Interface mutations in a minibinder against a DUF1203 domain-containing protein

The binder covers a patch of a DUF1203 domain-containing protein from Pseudomonadota that comprises one helix, neighbouring strands and several loops, and is rich in charged side chains. All structures and binding outcomes described here are computed predictions, and none is an experimental measurement.

Target sequence: MTALKVIAMPTSEARAYQRGEVDANGRVPEKEASTGPGNPCRHCLQTIEAGAEKLVLAYRPFHDLQPYAELGPIFLHGRECDRHDETAGFPSMFSRWGTVMVRGYGTDNRIQYQCARHVPVDELESQCIEMLNDPNVAYLHVRTSQYNCYQCRVERA

Starting binder, 89 residues: GEELRERVAEFIEEHPEEFYERLAELMLKEYKGSSVMKEVNTLLQDVKEAVGKESPEKLAKEIEEFGEHLKRIGQSYEAFEKILEKVIS

The two are predicted to dock like this:
């Protein structure tokens, strides 16, 4: 059905932060009330509804600490939510964003600059498929265009 | 895969406390001193809190997800599967 896997934060990581374990900067996630739009959860890949608790934390979507292992702020539901189904395609909330930043990475977890660009959301699936046909690209990250906030990982299915 | 996930869910349903105890013992032994020890401890804490309280099917899926995550960060999925097989045998 889908040519892509759209991979959200692993459930064990989400639960750890929801329990109050420290983030990539050694800080307990901050708690705020969500204002709705503009507050995407990285576990379920849906907007955190207005009035619901959101966590604000520093997240490094890389295991190896090397120069390209970017760390940055993300939001997560304060309450338990279900992980985005990686076979379901891109989350519907992306349709409101206009463009996103896509970065391709090699097996060495370093940026493949030939696959690092802003992509219109209505072309996101087709362009990710094309980028993943490059043999040097092992996976992609999707980030917001304006603030460069990590959203999800993308792999060939 | 799917068959192992179903067997894990059945074992959790029937033997939730024993599942956690066996999983913790075997995972800590396998991954002691490894680069993924933090990830292992995180999973074990989640499982400890979940067994006997949450859906066995949902927990088995989280454990499968963890194996796939280990693979993505350079660890052997096969080694993780062997641990699960021992836990539920």
């Amino acid at each position: 059905m889908t040519a892509l896997k759209v991979i959200a934060m692993p459930t064990s990581e989400a639960r750890a932060y929801q329990r109050g374990e420290v983030d990539a900067n050694g800080r307990v996630p901050e708690k705020e009330a969500s204002t709705g739009p503009g507050n995407p959860c990285r576990h379920c890949l849906q907007t955190i509804e207005a009035g619901a608790e959101k966590l604000v934390l520093a997240y490094r979507p890389f295991h190896d600490l090397q120069p390209y292992a970017e760390l940055g702020p993300i939001f997560l539901h304060g309450r338990e939510c279900d992980r985005h189904d990686e076979t379901a395609g891109f989350p519907s909330m992306f349709s409101r964003w206009g463009t996103v930043m896509v970065r391709g990475y090699g097996t060495d977890n370093r940026i493949q600059y030939q696959c690092a660009r802003h992509v219109p959301v209505d072309e996101l699936e087709s362009q990710c498929i094309e980028m993943l046909n490059d043999p040097n690209v092992a996976y992609l990250h999707v980030r917001t265009s304006q603030y460069n906030c990590y959203q999800c990982r993308v792999e060939r299915a | 895969g799917e068959e192992l996930r179903e067997r894990v869910a059945e074992f959790i349903e029937e033997h939730p406390e024993e599942f956690y105890e066996r999983l913790a013992e075997l995972m800590l032994k396998e991954y002691k001193g490894s680069s993924v020890m933090k990830e292992v401890n995180t999973l074990l804490q989640d499982v400890k809190e979940a067994v006997g309280k949450e859906s066995p099917e949902k927990l088995a899926k989280e454990i499968e997800e963890f194996g796939e995550h280990l693979k993505r960060i350079g660890q052997s999925y096969e080694a993780f599967e062997k641990i699960l097989e021992k836990v539920i045998s």

The binder meets this surface mainly through its third and fourth helices. Each mutant is made from, and compared with, the current lead, which is initially the starting design. All mutations are in the binder, and target residues are marked as such.

The first mutant is Glu39Gln + Arg72His. Glu39, in helix 3, hydrogen-bonds to target His63. Arg72, in helix 4, rests on target Ile7 and forms salt bridges with target Glu86 and Glu155, close to the target's positively charged Lys5, Arg83 and Arg153. Compared with the current lead, the pair produces much looser predicted binding. No reliable binding pose emerges, perhaps because both charges are lost, although the two effects cannot be separated.

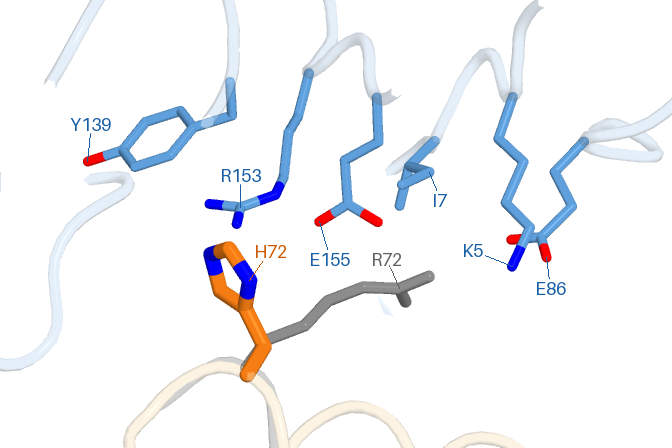
Arg72His overlaid on the earlier pose near target Ile7, Glu86 and Glu155, with the old side chain gray, the new one orange and target residues blue. The close-ups each come from a single predicted structure, whose polar contacts are dashed; the description keeps to bonds found in a majority of the models.

Phe66Tyr + Arg72Lys alters the same arginine and a helix 4 phenylalanine that grazes target Ser12. Its predicted affinity trails that of the current lead by a wide margin, and the binder cannot be placed with confidence. Lysine keeps the charge but may lack the reach and forked end needed to engage two glutamates; the tyrosine could also be responsible.

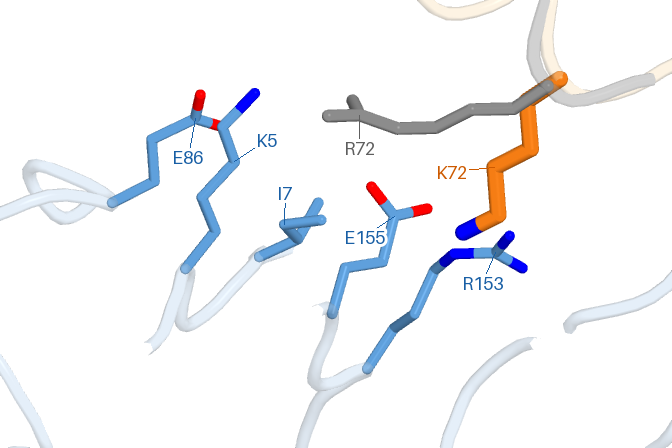
Arg72Lys overlaid on the earlier pose, with target Ile7, Glu86 and Glu155.

Glu62Ile + Arg72Gln replaces the bridging arginine together with Glu62, which lies in helix 4 against target Thr11. If these mutations are applied, binding is expected to fall sharply. The pose is uncertain, but a neutral glutamine could not retain either salt bridge.

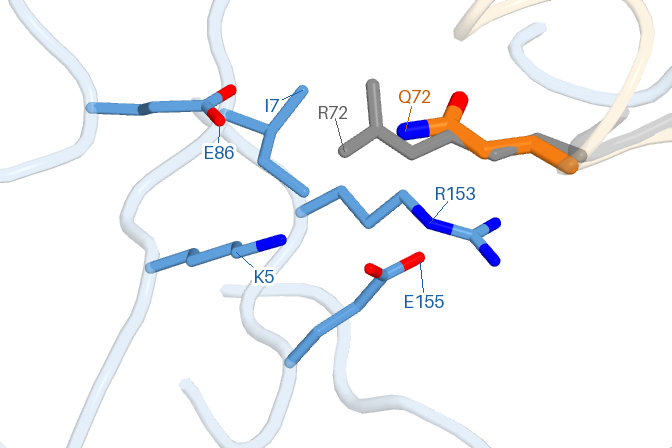
Arg72Gln overlaid on the earlier pose, with target Glu86, Arg153 and Glu155.

Glu49Ile + Glu54Asp changes a helix 3 residue that only brushes target Arg19 and a loop residue near the like-charged target Glu80. For predicted binding, the pair is strongly beneficial, and it becomes the current lead. Ile49 now packs against target Arg19, while Asp54 remains near target Glu80. Isoleucine plausibly suits the hydrocarbon stem of the arginine, and the shorter aspartate may ease repulsion, but neither mutation is tested alone.

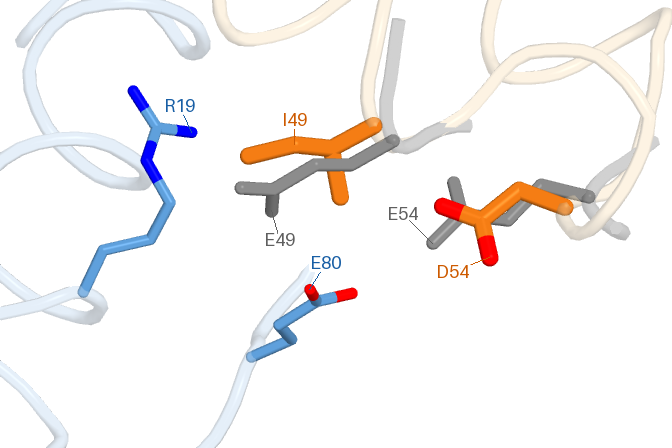
Glu49Ile and Glu54Asp, with target Arg19 and Glu80.

Glu62Gln + His69Tyr changes two helix 4 residues that lie against target Thr11 and Pro10, respectively. In terms of modelled binding, this is a large step backward from the current lead. No dependable pose is found. The lost charge or the larger ring may disturb the fit at the start of the target helix.

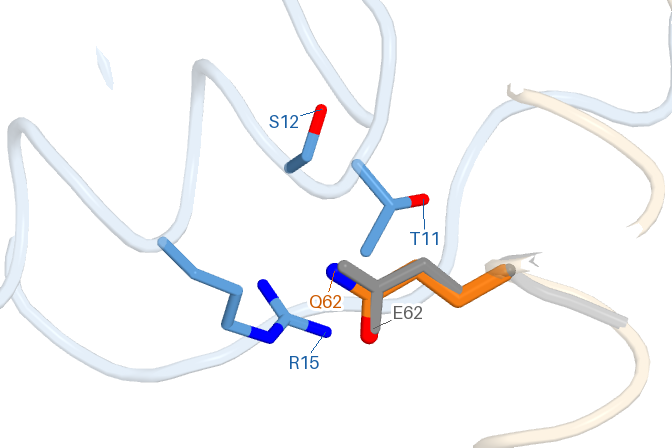
Glu62Gln overlaid on the earlier pose, with target Thr11, Ser12 and Arg15.

Gln45Tyr replaces a helix 3 residue that, in the current lead, only skims target Arg19 and Glu21. Compared with that design, it produces looser predicted binding. Tyr45 settles against target Arg19, but Ile49 loses its contact there, suggesting that the two binder side chains compete for one arginine.

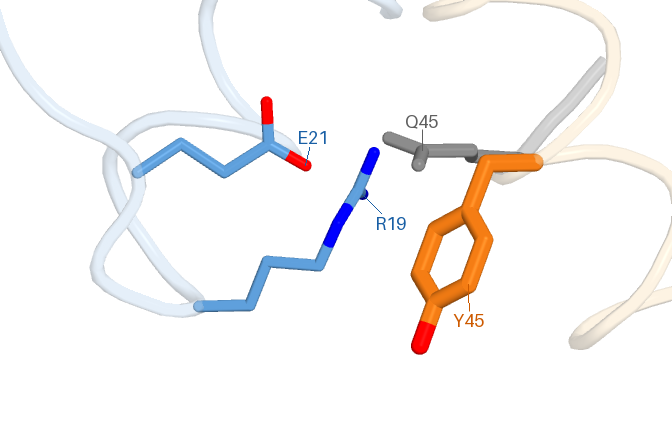
Gln45Tyr, with target Arg19 and Glu21.

Leu43Val + Asp46Ala shortens two helix 3 side chains. Leu43 lightly touches target Ser12, while Asp46 lies against target Arg15 and forms a salt bridge with target Arg19. The computed affinity falls far short of the current lead's, and the binder has no well-defined placement. Alanine may be too small to engage the target helix, though a contribution from valine cannot be excluded.

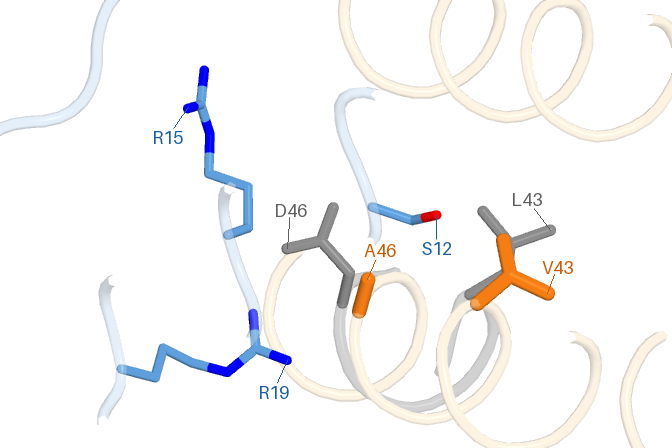
Asp46Ala and Leu43Val, with target Ser12, Arg15 and Arg19.

Glu62His changes only the glutamate resting on target Thr11. With this mutation, binding is predicted to go down steeply. No trustworthy pose remains to explain the loss, but the result shows that this position is sensitive on its own, despite its modest contact.

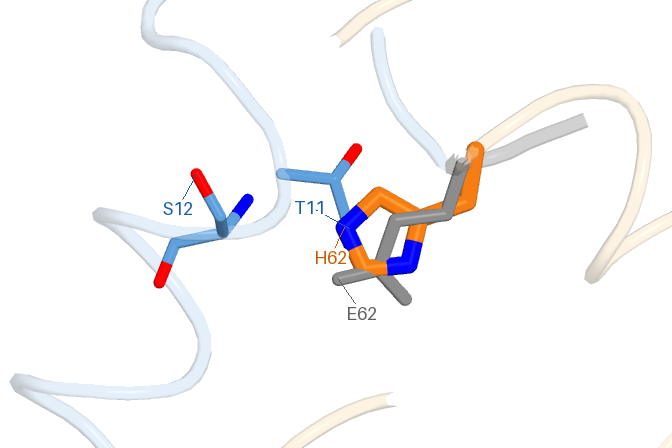
Glu62His, with target Thr11 and Ser12.

Glu62Lys + His69Tyr reverses the charge beside target Thr11 and enlarges the ring on target Pro10. For predicted binding, the combination is highly detrimental, and the arrangement of the complex is uncertain. Since every mutant lacking Glu62 fares badly, the lysine may account for the loss, leaving the effect of tyrosine unresolved.

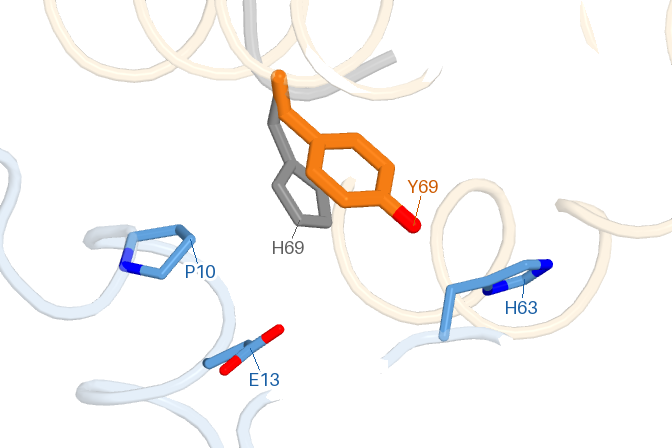
His69Tyr overlaid on the earlier pose, with target Pro10, Glu13 and His63.

Val36Phe enlarges a loop residue in marginal contact with target His63. In terms of computed binding, it is a step backward from the current lead. Phe36 does pack against that histidine, but the backbone hydrogen bond from binder Ser35 to target His63 disappears, as does the packing of binder His69 on target Pro10. The ring probably displaces more useful contacts than it adds.

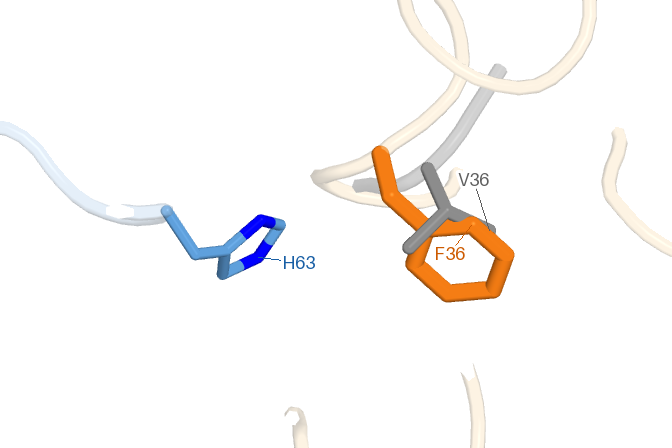
Val36Phe, with target His63.

Leu43Ile + Arg72Trp alters the leucine that grazes target Ser12 and the arginine that bridges target Glu86 and Glu155. Relative to the current lead, it gives far looser predicted binding. Ile43 packs against target Ser12 and Trp72 against target Arg153, but both salt bridges and the contact with target Ile7 are gone. The new packing apparently cannot replace them.

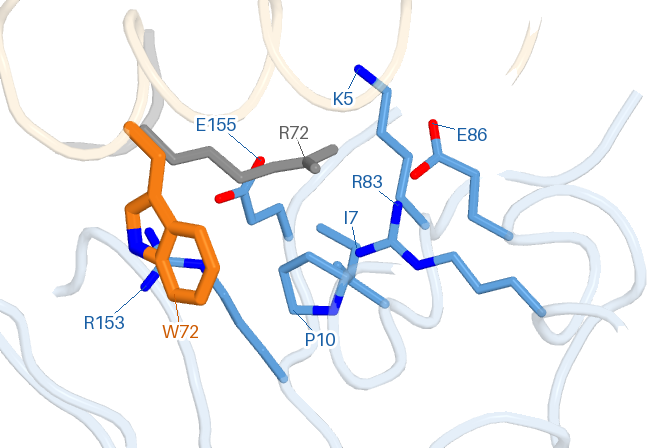
Arg72Trp, with target Ile7, Glu86, Arg153 and Glu155.

Glu39Gly + Glu65Asp changes the hydrogen-bond partner of target His63 along with Glu65 in helix 4. Glu65 hydrogen-bonds to both the backbone and side chain of target Thr11, and lies against target Arg83 in a salt bridge. The mutant's modelled affinity lags far behind that of the current lead. Gly39 makes no stable contact, Asp65 keeps only the salt bridge, and binder His69 leaves target Pro10. Aspartate seems too short to serve both partners, and a new hydrogen bond from binder Glu62 to the backbone of target Ser12 does not offset the combined losses.

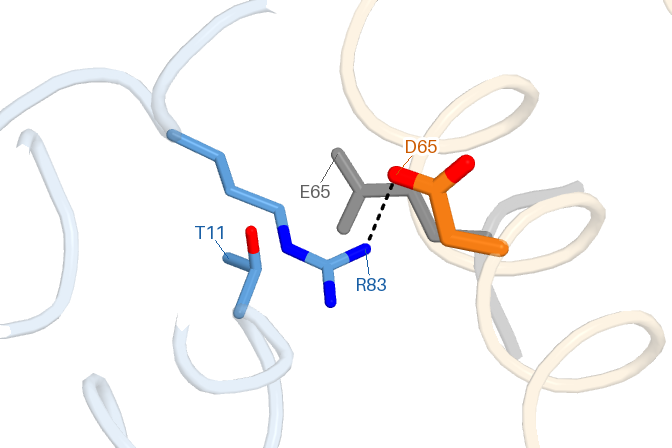
Glu65Asp, with target Thr11 and Arg83.

Arg72Phe changes only the arginine that contacts target Ile7, Glu86 and Glu155. If it is applied, binding is expected to drop greatly. No convincing pose is obtained. This isolates the importance of Arg72 and suggests that its salt bridges outweigh any repulsion from nearby positive charges.

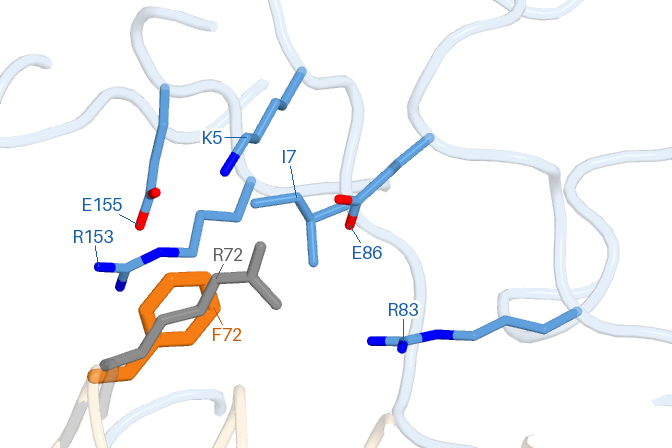
Arg72Phe, with target Ile7, Glu86 and Glu155.

Glu65Phe + Arg72Met puts nonpolar side chains in place of the partner of target Thr11 and Arg83 and the partner of target Glu86 and Glu155. The pair is predicted to be severely detrimental to binding. The binder's position is unresolved, plausibly because these polar target groups are left unpaired.

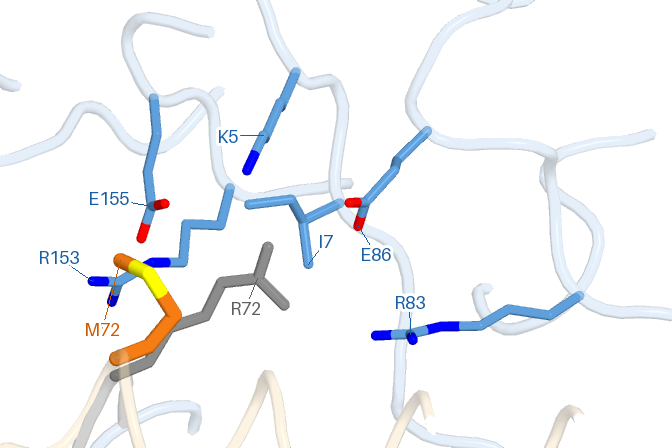
Arg72Met overlaid on the earlier pose, with target Arg83, Glu86 and Glu155.

Glu62Val + Glu65Asp shortens both glutamates that contact target Thr11, one of which also pairs with target Arg83. In predicted binding, this is a major setback relative to the current lead. There is no reliable pose to inspect, but both replacements may lack the reach to hold the threonine.

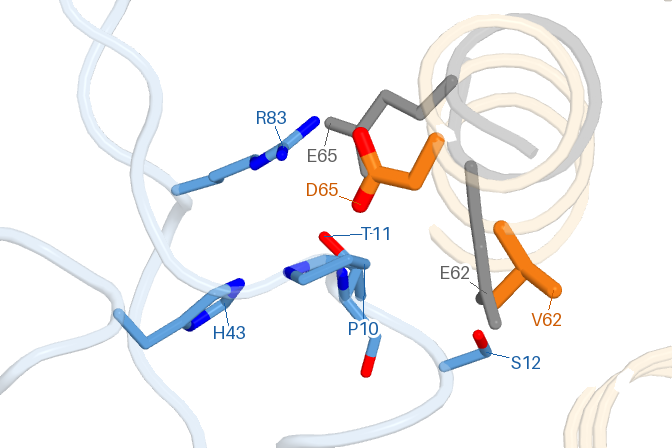
Glu65Asp and Glu62Val overlaid on the earlier pose, with target Thr11, Ser12 and Arg83.

Glu39Leu exchanges the glutamate hydrogen-bonded to target His63 for a nonpolar residue of similar size. Compared with the current lead, it produces much weaker computed binding. Leu39 only brushes target Glu13 and His63. Its side chain cannot form hydrogen bonds, which suggests that this position needs a polar partner for the histidine.

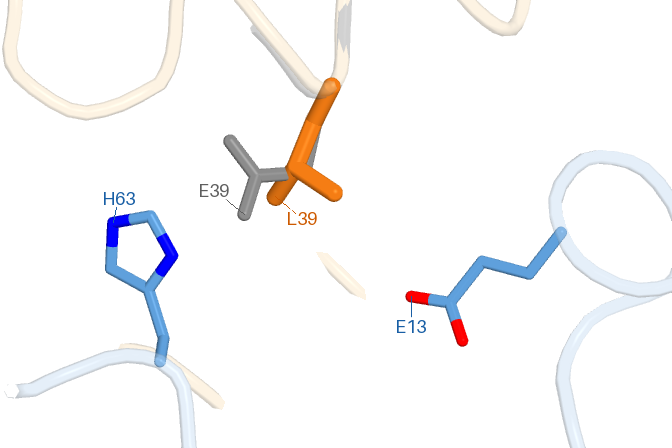
Glu39Leu, with target Glu13 and His63.

Asp46Tyr replaces the aspartate that lies on target Arg15 and pairs with target Arg19. Its predicted affinity exceeds that of the current lead, and the mutation is kept. Tyr46 gives up the salt bridge but packs across target Thr11, Ser12 and Arg15. Binder Glu62 gains a hydrogen bond to target Thr11, while binder Glu65 loses its bond to that side chain and its packing on target Arg83. Binder Lys58 also comes near the like-charged target Arg15. The ring's broader coverage of the target helix probably outweighs these costs.

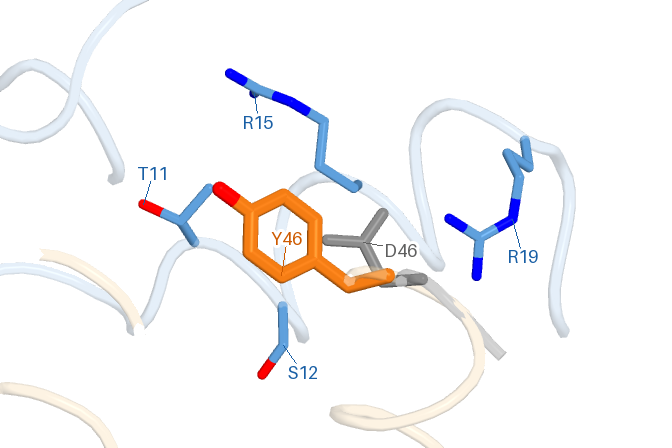
Asp46Tyr, with target Thr11, Ser12, Arg15 and Arg19.

The best design overall carries Asp46Tyr + Glu49Ile + Glu54Asp. It is predicted to bind far better than the starting design, and its interface is modelled with confidence.

Final binder: GEELRERVAEFIEEHPEEFYERLAELMLKEYKGSSVMKEVNTLLQYVKIAVGKDSPEKLAKEIEEFGEHLKRIGQSYEAFEKILEKVIS

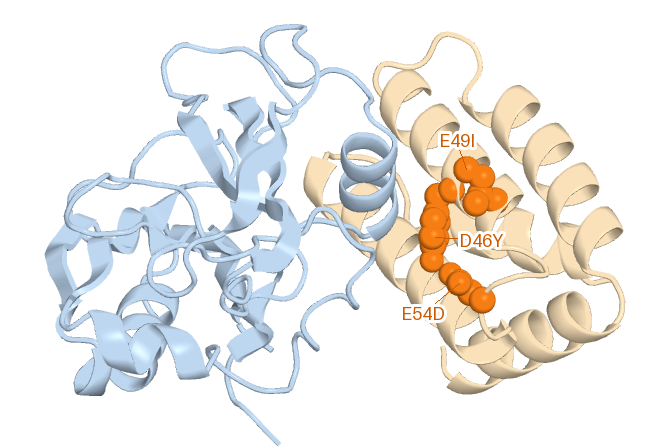
The whole final complex, with the target pale blue, the binder pale orange and the side chains that differ from the start as orange spheres.

The predictions favor a binder that combines packing along the target helix with specific polar contacts around it. On binder helix 3, they favor a tyrosine at position 46 over target Thr11, Ser12 and Arg15, and an isoleucine at position 49 against target Arg19, although the latter's benefit is seen only together with Asp54. Single mutants support keeping Glu39 for target His63, Glu62 for target Thr11, and Arg72 for target Glu86 and Glu155. The case for Glu65 at target Arg83 and His69 at target Pro10 rests on double mutants and is less certain. Binder Lys53 and Lys58, which are never varied, add salt bridges to target Glu80 and Asp82, respectively.

The predictions disfavor trading the charged side chains at binder positions 39, 62 and 72 for nonpolar or aromatic ones, and shrinking positions 43 and 46 together. They also disfavor aromatic rings at positions 36 and 45, where new packing comes at the expense of contacts that other binder residues already make.